A site that sets exposed hydrophobic side chains beside charged groups and polar loops poses a chemical problem: a binder must cover the greasy surface while compensating any polar group it takes away from water. The target here, a DUF4440 domain-containing protein from Enterobacteriaceae, presented such a site to a 115-residue nanobody. None of these binders was made or assayed, and all structures and binding effects are predictions.

Target sequence: MSAYFDEVIDAHVVIENWLGRKEGSAAALMARFTHDFTLLTTGGICLDQPKVSDFFQQAGGSRAGLKIAIDSLTELARWHDGAAVLYRETQTLPGQAPTVRWSTVVFRLEGERILWRHLQETWQG

Starting nanobody: QVQLQESGGGLVQAGGSLRLSCAASGSISRFATMTWYRQAPGKQREWVATMYSSGNPKYASSVEGRFTLSRDNAKNTVYLQMNSLKPEDTAVYYCNLDQDWLFYWGQGTQVTVSS

Folding the sequences together gives this model.
Amino acid sequence: MSAYFDEVIDAHVVIENWLGRKEGSAAALMARFTHDFTLLTTGGICLDQPKVSDFFQQAGGSRAGLKIAIDSLTELARWHDGAAVLYRETQTLPGQAPTVRWSTVVFRLEGERILWRHLQETWQG
Amino acid sequence: QVQLQESGGGLVQAGGSLRLSCAASGSISRFATMTWYRQAPGKQREWVATMYSSGNPKYASSVEGRFTLSRDNAKNTVYLQMNSLKPEDTAVYYCNLDQDWLFYWGQGTQVTVSS
């Protein structure tokens, strides 16, 4: 399993802990992202790194009981200092049917650090 | 991208009722969660009730049995029916919409319950 796949899994464990239980910190989460990070949400909204930081600062503990499962990890491309990875994310909250999305992440490798450069997400149809 | 419009606040005597509305406009996800919070003067913001995308509401214990949350999907509007109001329900009530990476807030509507 590539280190890029491990980063997808590890980041979502940290996100689950923060959003679900307010364990960890928004700062630790944002350290995984490049300063020029961009995100295209499932709703077609483009966010930059400051907007994602603002979300995490507000959202600690806001999704009590959140469970995140990652599967279908696929390396779409790899180059000297990065990769593009496709994955599927299933979220479960109490009182809701599971939601499923597909995501493509572009990673930047800085030394030994694997950083999130761009993320695009789409609801599973 | 999303705007929230709260309405329905006001002054009411203890034991009375009010109905708050939160109308959402813009790009609304079918998985969005809409939540009411309240904040009394000098207190921390307090969770009141959440309408999950499935249509199943959840309530804080302090309001359960007295408050009822309902939704009109055609209007992207959530209603908070507040019955048997008490002076301790006095607060600014805020609507929140949570869709993935974004929290949106309304301006708040004042609810005042006189004894």

Residues are numbered sequentially along each chain, not by an antibody scheme. At the outset, the binder's CDR3 lay against the target patch around Phe55, CDR2 met the target loop around Gln96, and CDR1 reached target Trp123. Each round made replacements in the parent, the best design up to that point.

Round 1 made Phe31Leu/Thr33Tyr in CDR1, where Phe31 rested on target Thr99 and Trp123 and Thr33 hydrogen-bonded to target Gln96. Following these replacements, predicted binding was essentially unaltered, and the parent was kept. Leu31 retained only Trp123, while Tyr33 traded the hydrogen bond for contact with target Leu93, so gains and losses may have cancelled.

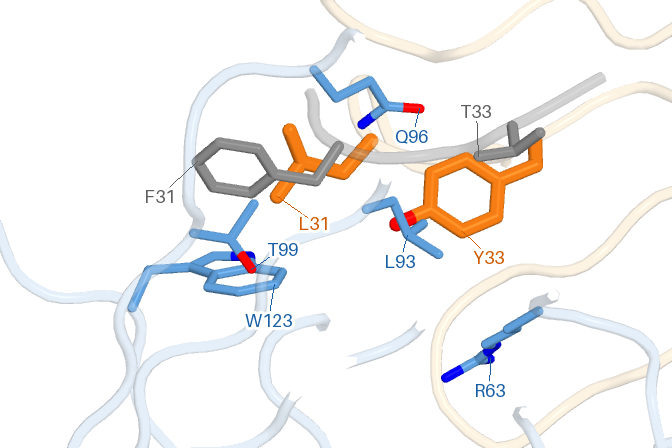
Phe31Leu/Thr33Tyr near target Leu93, Gln96, Thr99 and Trp123, with old side chains gray, new ones orange and target residues blue. Only one of the repeated predictions is pictured each time, with dashes for its possible hydrogen bonds; some don't hold up in repeat predictions, and the text doesn't count them.

Round 2 tried Tyr52Val/Phe103Ser. Tyr52 in CDR2 leaned on target Gln96, and Phe103 in CDR3 covered target Phe55, Gln58, Ala59 and Ser62. The pair rendered the binder far less potent in the prediction and was dropped. No reliable bound arrangement emerged; losing two aromatic rings probably removed too much contact surface.

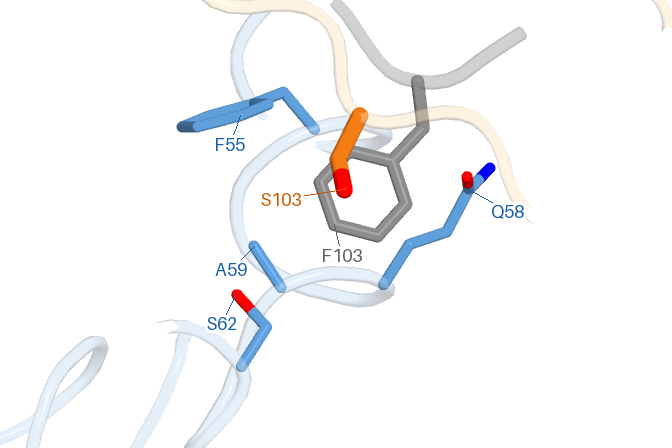
Phe103Ser beside target Phe55, Gln58, Ala59 and Ser62.

Round 3 introduced Arg30Asn/Asp100His. Arg30 in CDR1 had no lasting contact, whereas Asp100 in CDR3 formed a salt bridge with target Arg101, bonded through its backbone to target Arg63 and sat near the like charge of target Glu121. With these replacements, the binder was expected to bind far less avidly, and the parent stayed. The complex could not be modelled confidently, leaving Asp100His the likelier but unproven cause.

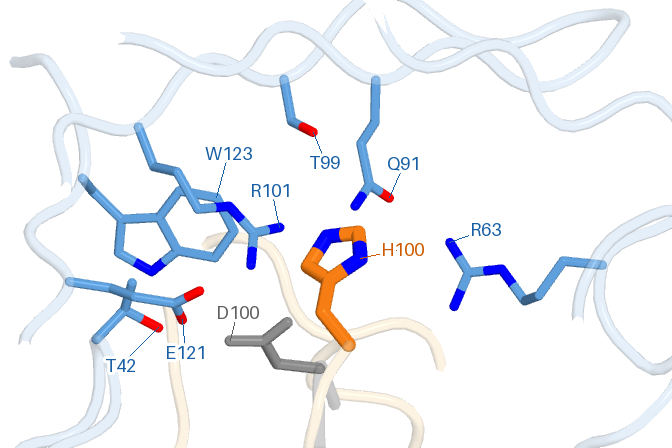
Asp100His among target Arg63, Arg101 and Glu121.

Round 4 made Ser53Thr/Asp98Glu. The backbone of Ser53 in CDR2 hydrogen-bonded to target Gln96, and Asp98 in CDR3 formed a salt bridge with target Arg63. Under this pair, the modelled interface became stronger, and the design became the parent. Thr53 made no steady contact, but Glu98 kept the salt bridge and also lay against target Phe55, plausibly thanks to its extra methylene. Binder Asp100 exchanged its bonds to target Arg63 and Arg101 for one to Thr41, and binder Ser54 switched from the backbone of target Gly95 to that of Ala97. Neither replacement was tested alone.

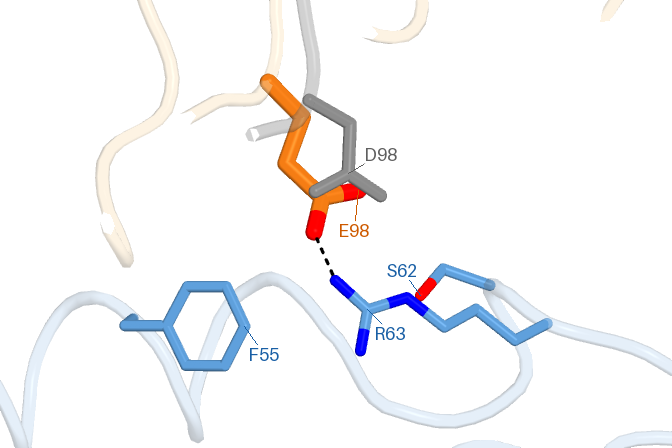
Asp98Glu with target Phe55, Ser62 and Arg63.

Round 5 tested Ser54Gln/Trp101Leu. Ser54 in CDR2 held that bond to Ala97, while Trp101 in CDR3 nestled among target Leu39, Leu47, Val52, Phe55, Phe56 and Leu119 and hydrogen-bonded to target Glu121. Computationally, the variant bound unfavorably compared with the parent and was set aside. Gln54 touched Ala97 without the bond, and Leu101 reached only Leu39, Leu47 and Phe55, suggesting an underfilled pocket.

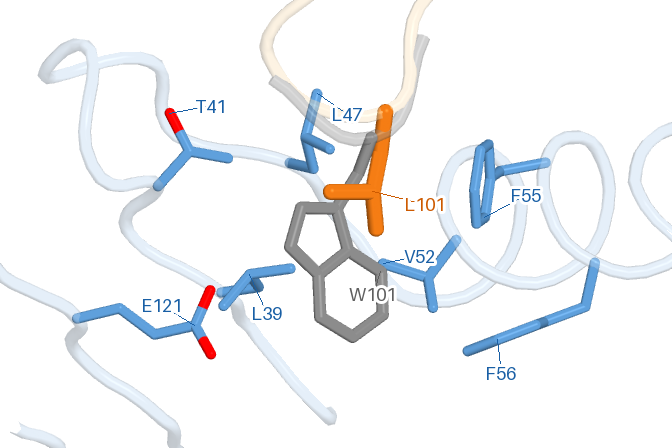
Trp101Leu among target Leu39, Leu47, Val52, Phe55, Phe56 and Glu121.

Round 6 made Ser54Asn/Phe103Ala, changing the serine bonded to target Ala97 and the ring lying on target Phe55, Gln58 and Ala59. The model indicated severely impaired binding, so the parent remained. It gave no dependable pose, although an alanine methyl could hardly cover what a phenyl ring had.

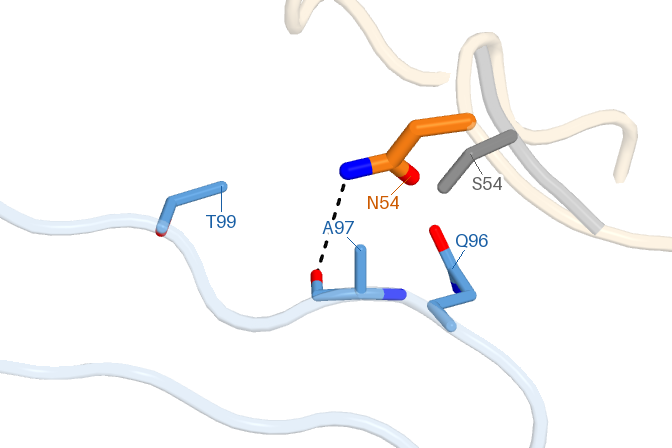
Ser54Asn near target Gln96, Ala97 and Thr99.

Round 7 changed that same ring alone, with Phe103His. Following this replacement, predicted binding was sharply reduced, and the variant was discarded. His103 only grazed target Phe55 and Gln58. Aromaticity alone was apparently insufficient, with the smaller, more polar imidazole a poor match for this helical surface.

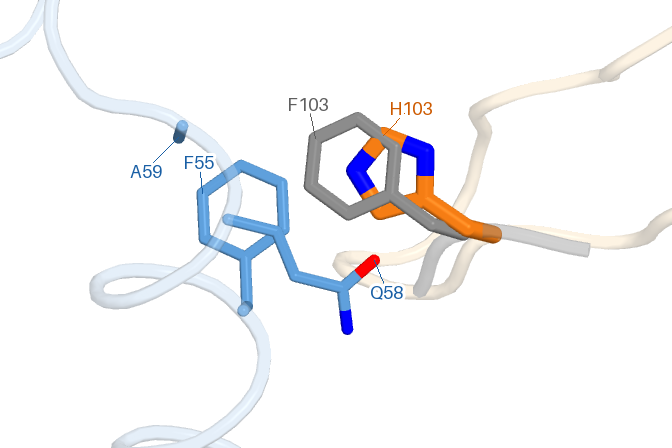
Phe103His against target Phe55, Gln58 and Ala59.

Round 8 tried Ser54Asn/Asn56Tyr in CDR2, where Ser54 bonded to target Ala97 and Asn56 just brushed target Gln96. The pair left the binder about as potent as before in the prediction and was not adopted. Asn54 lay against Ala97 with a bond between their backbones, and the backbone of Tyr56 bonded to Gln96. Such bonds need no particular side chain, which may explain the tolerance. The result also pointed to Phe103Ala as the main liability in round 6.

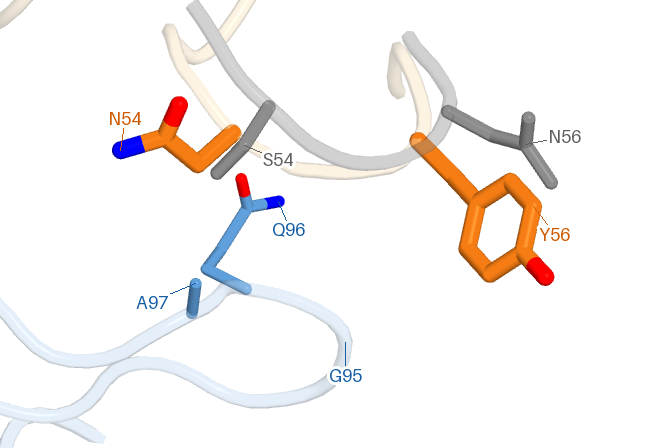
Ser54Asn/Asn56Tyr along target Gly95, Gln96 and Ala97.

Round 9 introduced Glu98Gly/Asp100Glu in CDR3. Glu98 engaged target Phe55 and Arg63, while Asp100 touched target Ile45 and hydrogen-bonded to target Thr41 and the Gly43 backbone. With both replaced, the binder was expected to bind much less avidly, and the parent stood. No trustworthy complex was obtained. Glycine cannot form the salt bridge and may have loosened the loop, while glutamate may have fitted poorly at position 100.

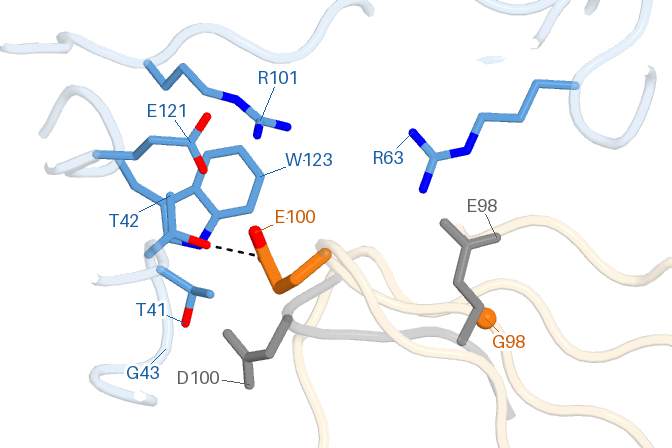
Glu98Gly/Asp100Glu with target Thr41, Gly43, Arg63 and Arg101.

Round 10 made Phe31Gly/Phe103Ser, replacing the rings that met target Thr99 and Trp123 and target Phe55, Gln58 and Ala59, respectively. Under these replacements, the computed interface became weaker, and neither was kept. Ser103 hydrogen-bonded to Gln58, the Gly31 backbone bonded to target Arg63, and binder Arg30 reached Trp123, but binder Asp100 lost its hydrogen bonds. The new contacts apparently did not repay those lost.

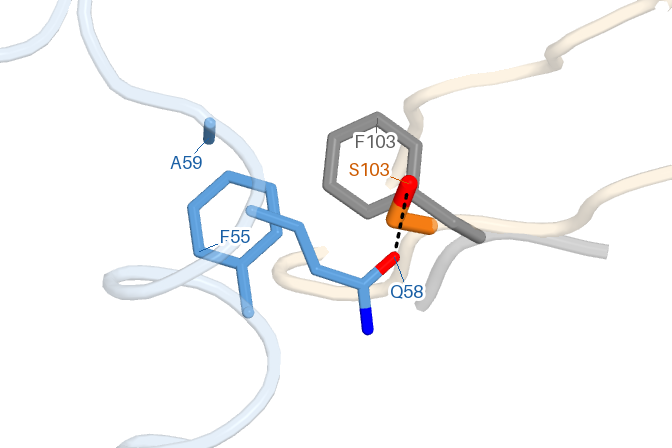
Phe103Ser beside target Phe55, Gln58 and Ala59.

Round 11 tested Trp101Leu alone, at the residue that occupied the hydrophobic pocket and bonded to target Glu121. Computationally, this binder compared unfavorably with the parent, which was retained. Leu101 again touched only target Leu39, Leu47 and Phe55, and binder Phe103 lost target Ala59. This replacement could therefore account for round 5, probably because leucine lacks both the breadth and the NH donor of an indole.

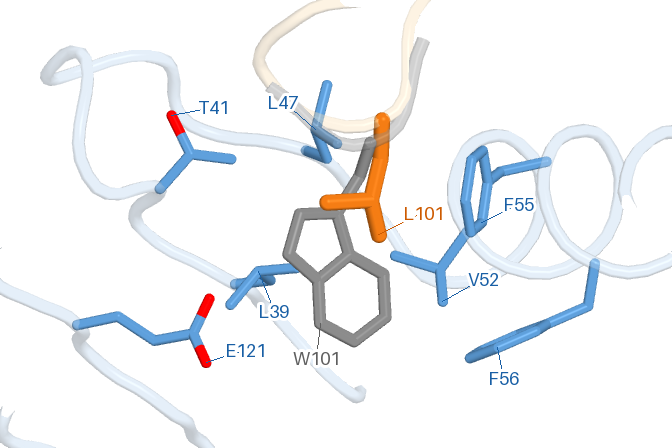
Trp101Leu with target Leu39, Leu47, Phe55, Phe56 and Glu121.

Round 12 tried Tyr52Ser/Asp100Met. Tyr52 rested on target Leu93 and Gln96, and Asp100 bonded to target Thr41 and Gly43. The model reported greatly impaired binding, and the pair was rejected. There was no credible pose to inspect, but methionine cannot reproduce a carboxylate's hydrogen bonds and serine offers little packing surface, so either could have contributed.

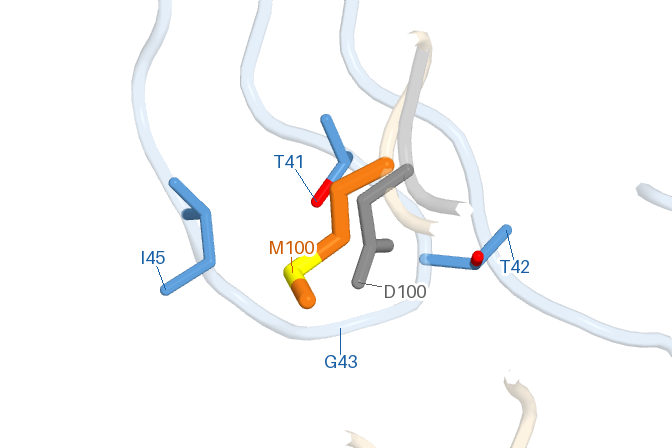
Asp100Met near target Thr41, Thr42, Gly43 and Ile45.

Round 13 made Leu102Ile at a CDR3 position touching target Leu47. Following this replacement, predicted binding was enhanced, giving a new parent. Ile102 touched the same residue, so the contacts did not explain the gain. Branching closer to the backbone may have steadied the loop.

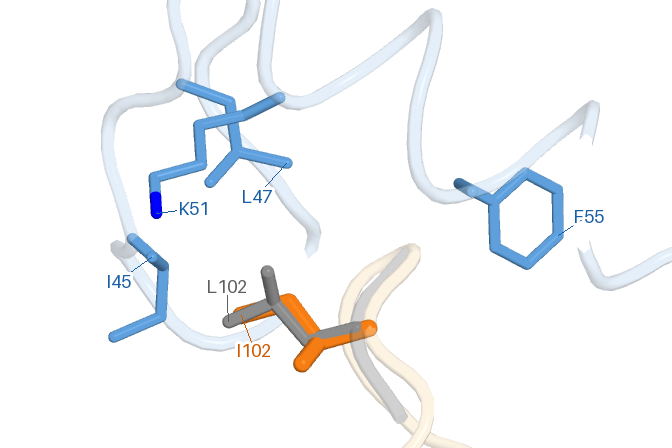
Leu102Ile beside target Ile45, Leu47, Lys51 and Phe55.

Round 14 introduced Phe31Tyr/Lys58Ser. Phe31 lay on target Thr99 and Trp123, and Lys58 in CDR2 hydrogen-bonded to the backbone of target Pro94. The pair rendered the modelled binder neither clearly more nor less potent, so the parent stayed. Tyr31 preserved both ring contacts, Ser58 had no stable partner, and binder Ser54 shifted its bond from target Ala97 to Gln96. The lysine's bond may have been worth little.

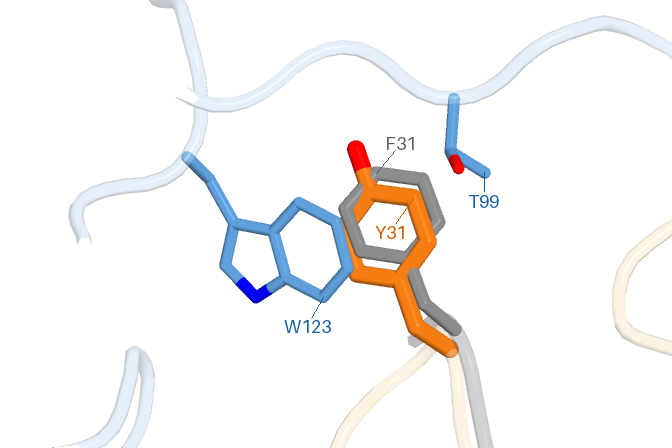
Phe31Tyr against target Thr99 and Trp123.

Round 15 tested Ser29Met/Ser54Ala. Ser29 in CDR1 skimmed target Trp123, and Ser54 bonded to the backbone of target Ala97. With this pair, the binder was predicted to bind less avidly and was not carried forward. Met29 reached target Gly43, while Ala54 made only glancing contact with target Gln96 and Ala97. Losing the hydroxyl was a plausible cost, though inseparable from the methionine's effect.

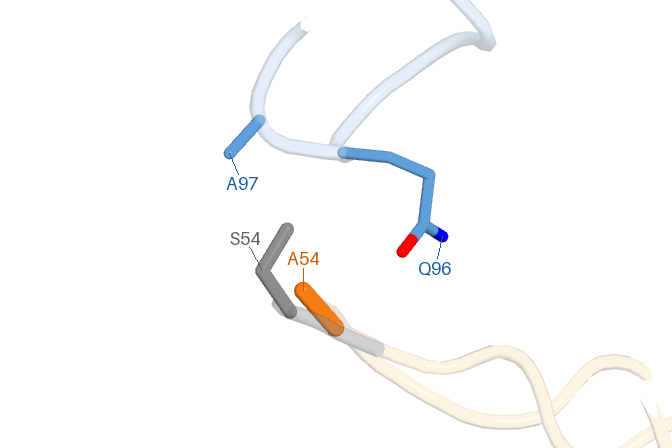
Ser54Ala near target Gln96 and Ala97.

Round 16 made Thr53Ser/Lys58Ser in CDR2, restoring the original serine where Thr53 lacked a steady contact and removing the lysine bonded to target Pro94. Under these replacements, the predicted interface became stronger, and this design became the parent. Ser53 scarcely met target Thr99 and Ser58 held no contact, but binder Ser54 moved its bond to target Gln96 and binder Asn56 gained one to the backbone of target Gly95. The benefit may have come indirectly, from a better-seated loop, and could not be assigned to either replacement.

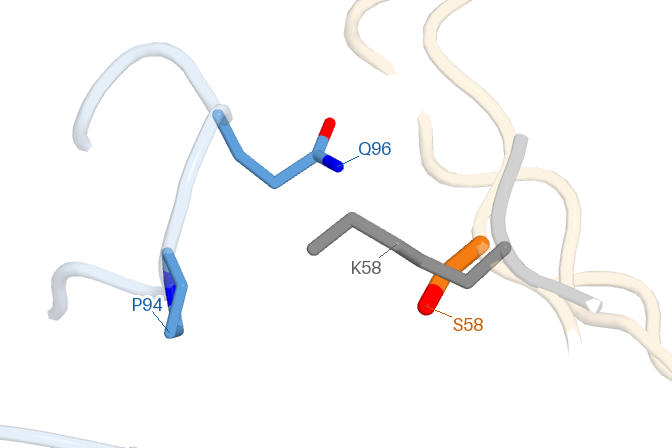
Lys58Ser with target Pro94 and Gln96.

Round 17 tried Asp100Glu alone, lengthening the side chain that bonded to target Thr41 and Gly43 and touched target Ile45. Computationally, the variant bound less favorably than the parent and was dropped. Glu100 kept those contacts and added hydrogen bonds to target Thr42, so the contacts did not account for the loss. Ordering a longer, more flexible side chain may have cost more than the new bonds returned.

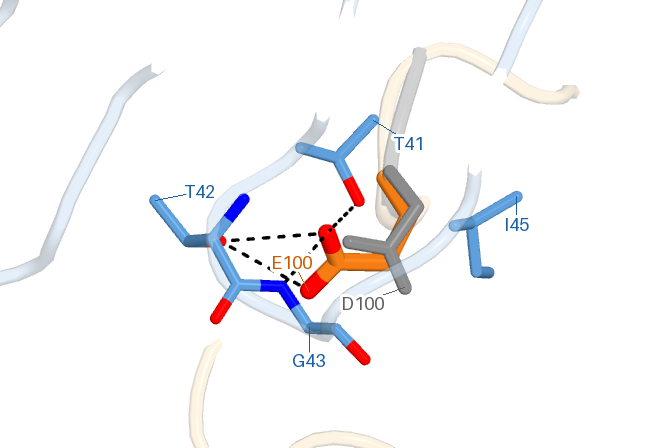
Asp100Glu beside target Thr41, Thr42, Gly43 and Ile45.

The best design overall came from round 16. It differed from the start by Lys58Ser/Asp98Glu/Leu102Ile and was predicted to bind far better, with a confidently modelled interface.

Final nanobody: QVQLQESGGGLVQAGGSLRLSCAASGSISRFATMTWYRQAPGKQREWVATMYSSGNPSYASSVEGRFTLSRDNAKNTVYLQMNSLKPEDTAVYYCNLEQDWIFYWGQGTQVTVSS

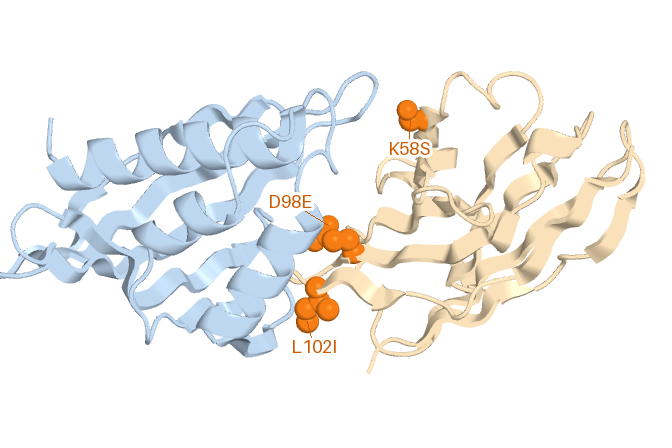
The whole final complex, with the target pale blue, the binder pale orange and side chains that differ from the start as orange spheres.

For this target, the predictions favored a binder anchored by CDR3. They preferred tryptophan at 101, filling the hydrophobic pocket and bonding to target Glu121, and phenylalanine at 103, covering target Phe55, Gln58 and Ala59. Isoleucine was preferred over leucine at 102, and the short carboxylate of aspartate at 100 suited the target loop by Thr41 and Gly43. Glutamate at 98, reaching both target Arg63 and Phe55, belonged to the favored designs, although it was never tested alone.

Outside CDR3, the favored design kept Tyr52 on target Leu93 and Gln96, small hydrogen-bonding residues at 54 and 56, and serines at 53 and 58. Paired replacements suggested some latitude, including leucine or tyrosine at 31, asparagine at 54 and tyrosine at 56. The predictions argued against shrinking binder Trp101, putting a small or polar residue at 103, or lengthening Asp100, even when the replacement offered extra hydrogen bonds.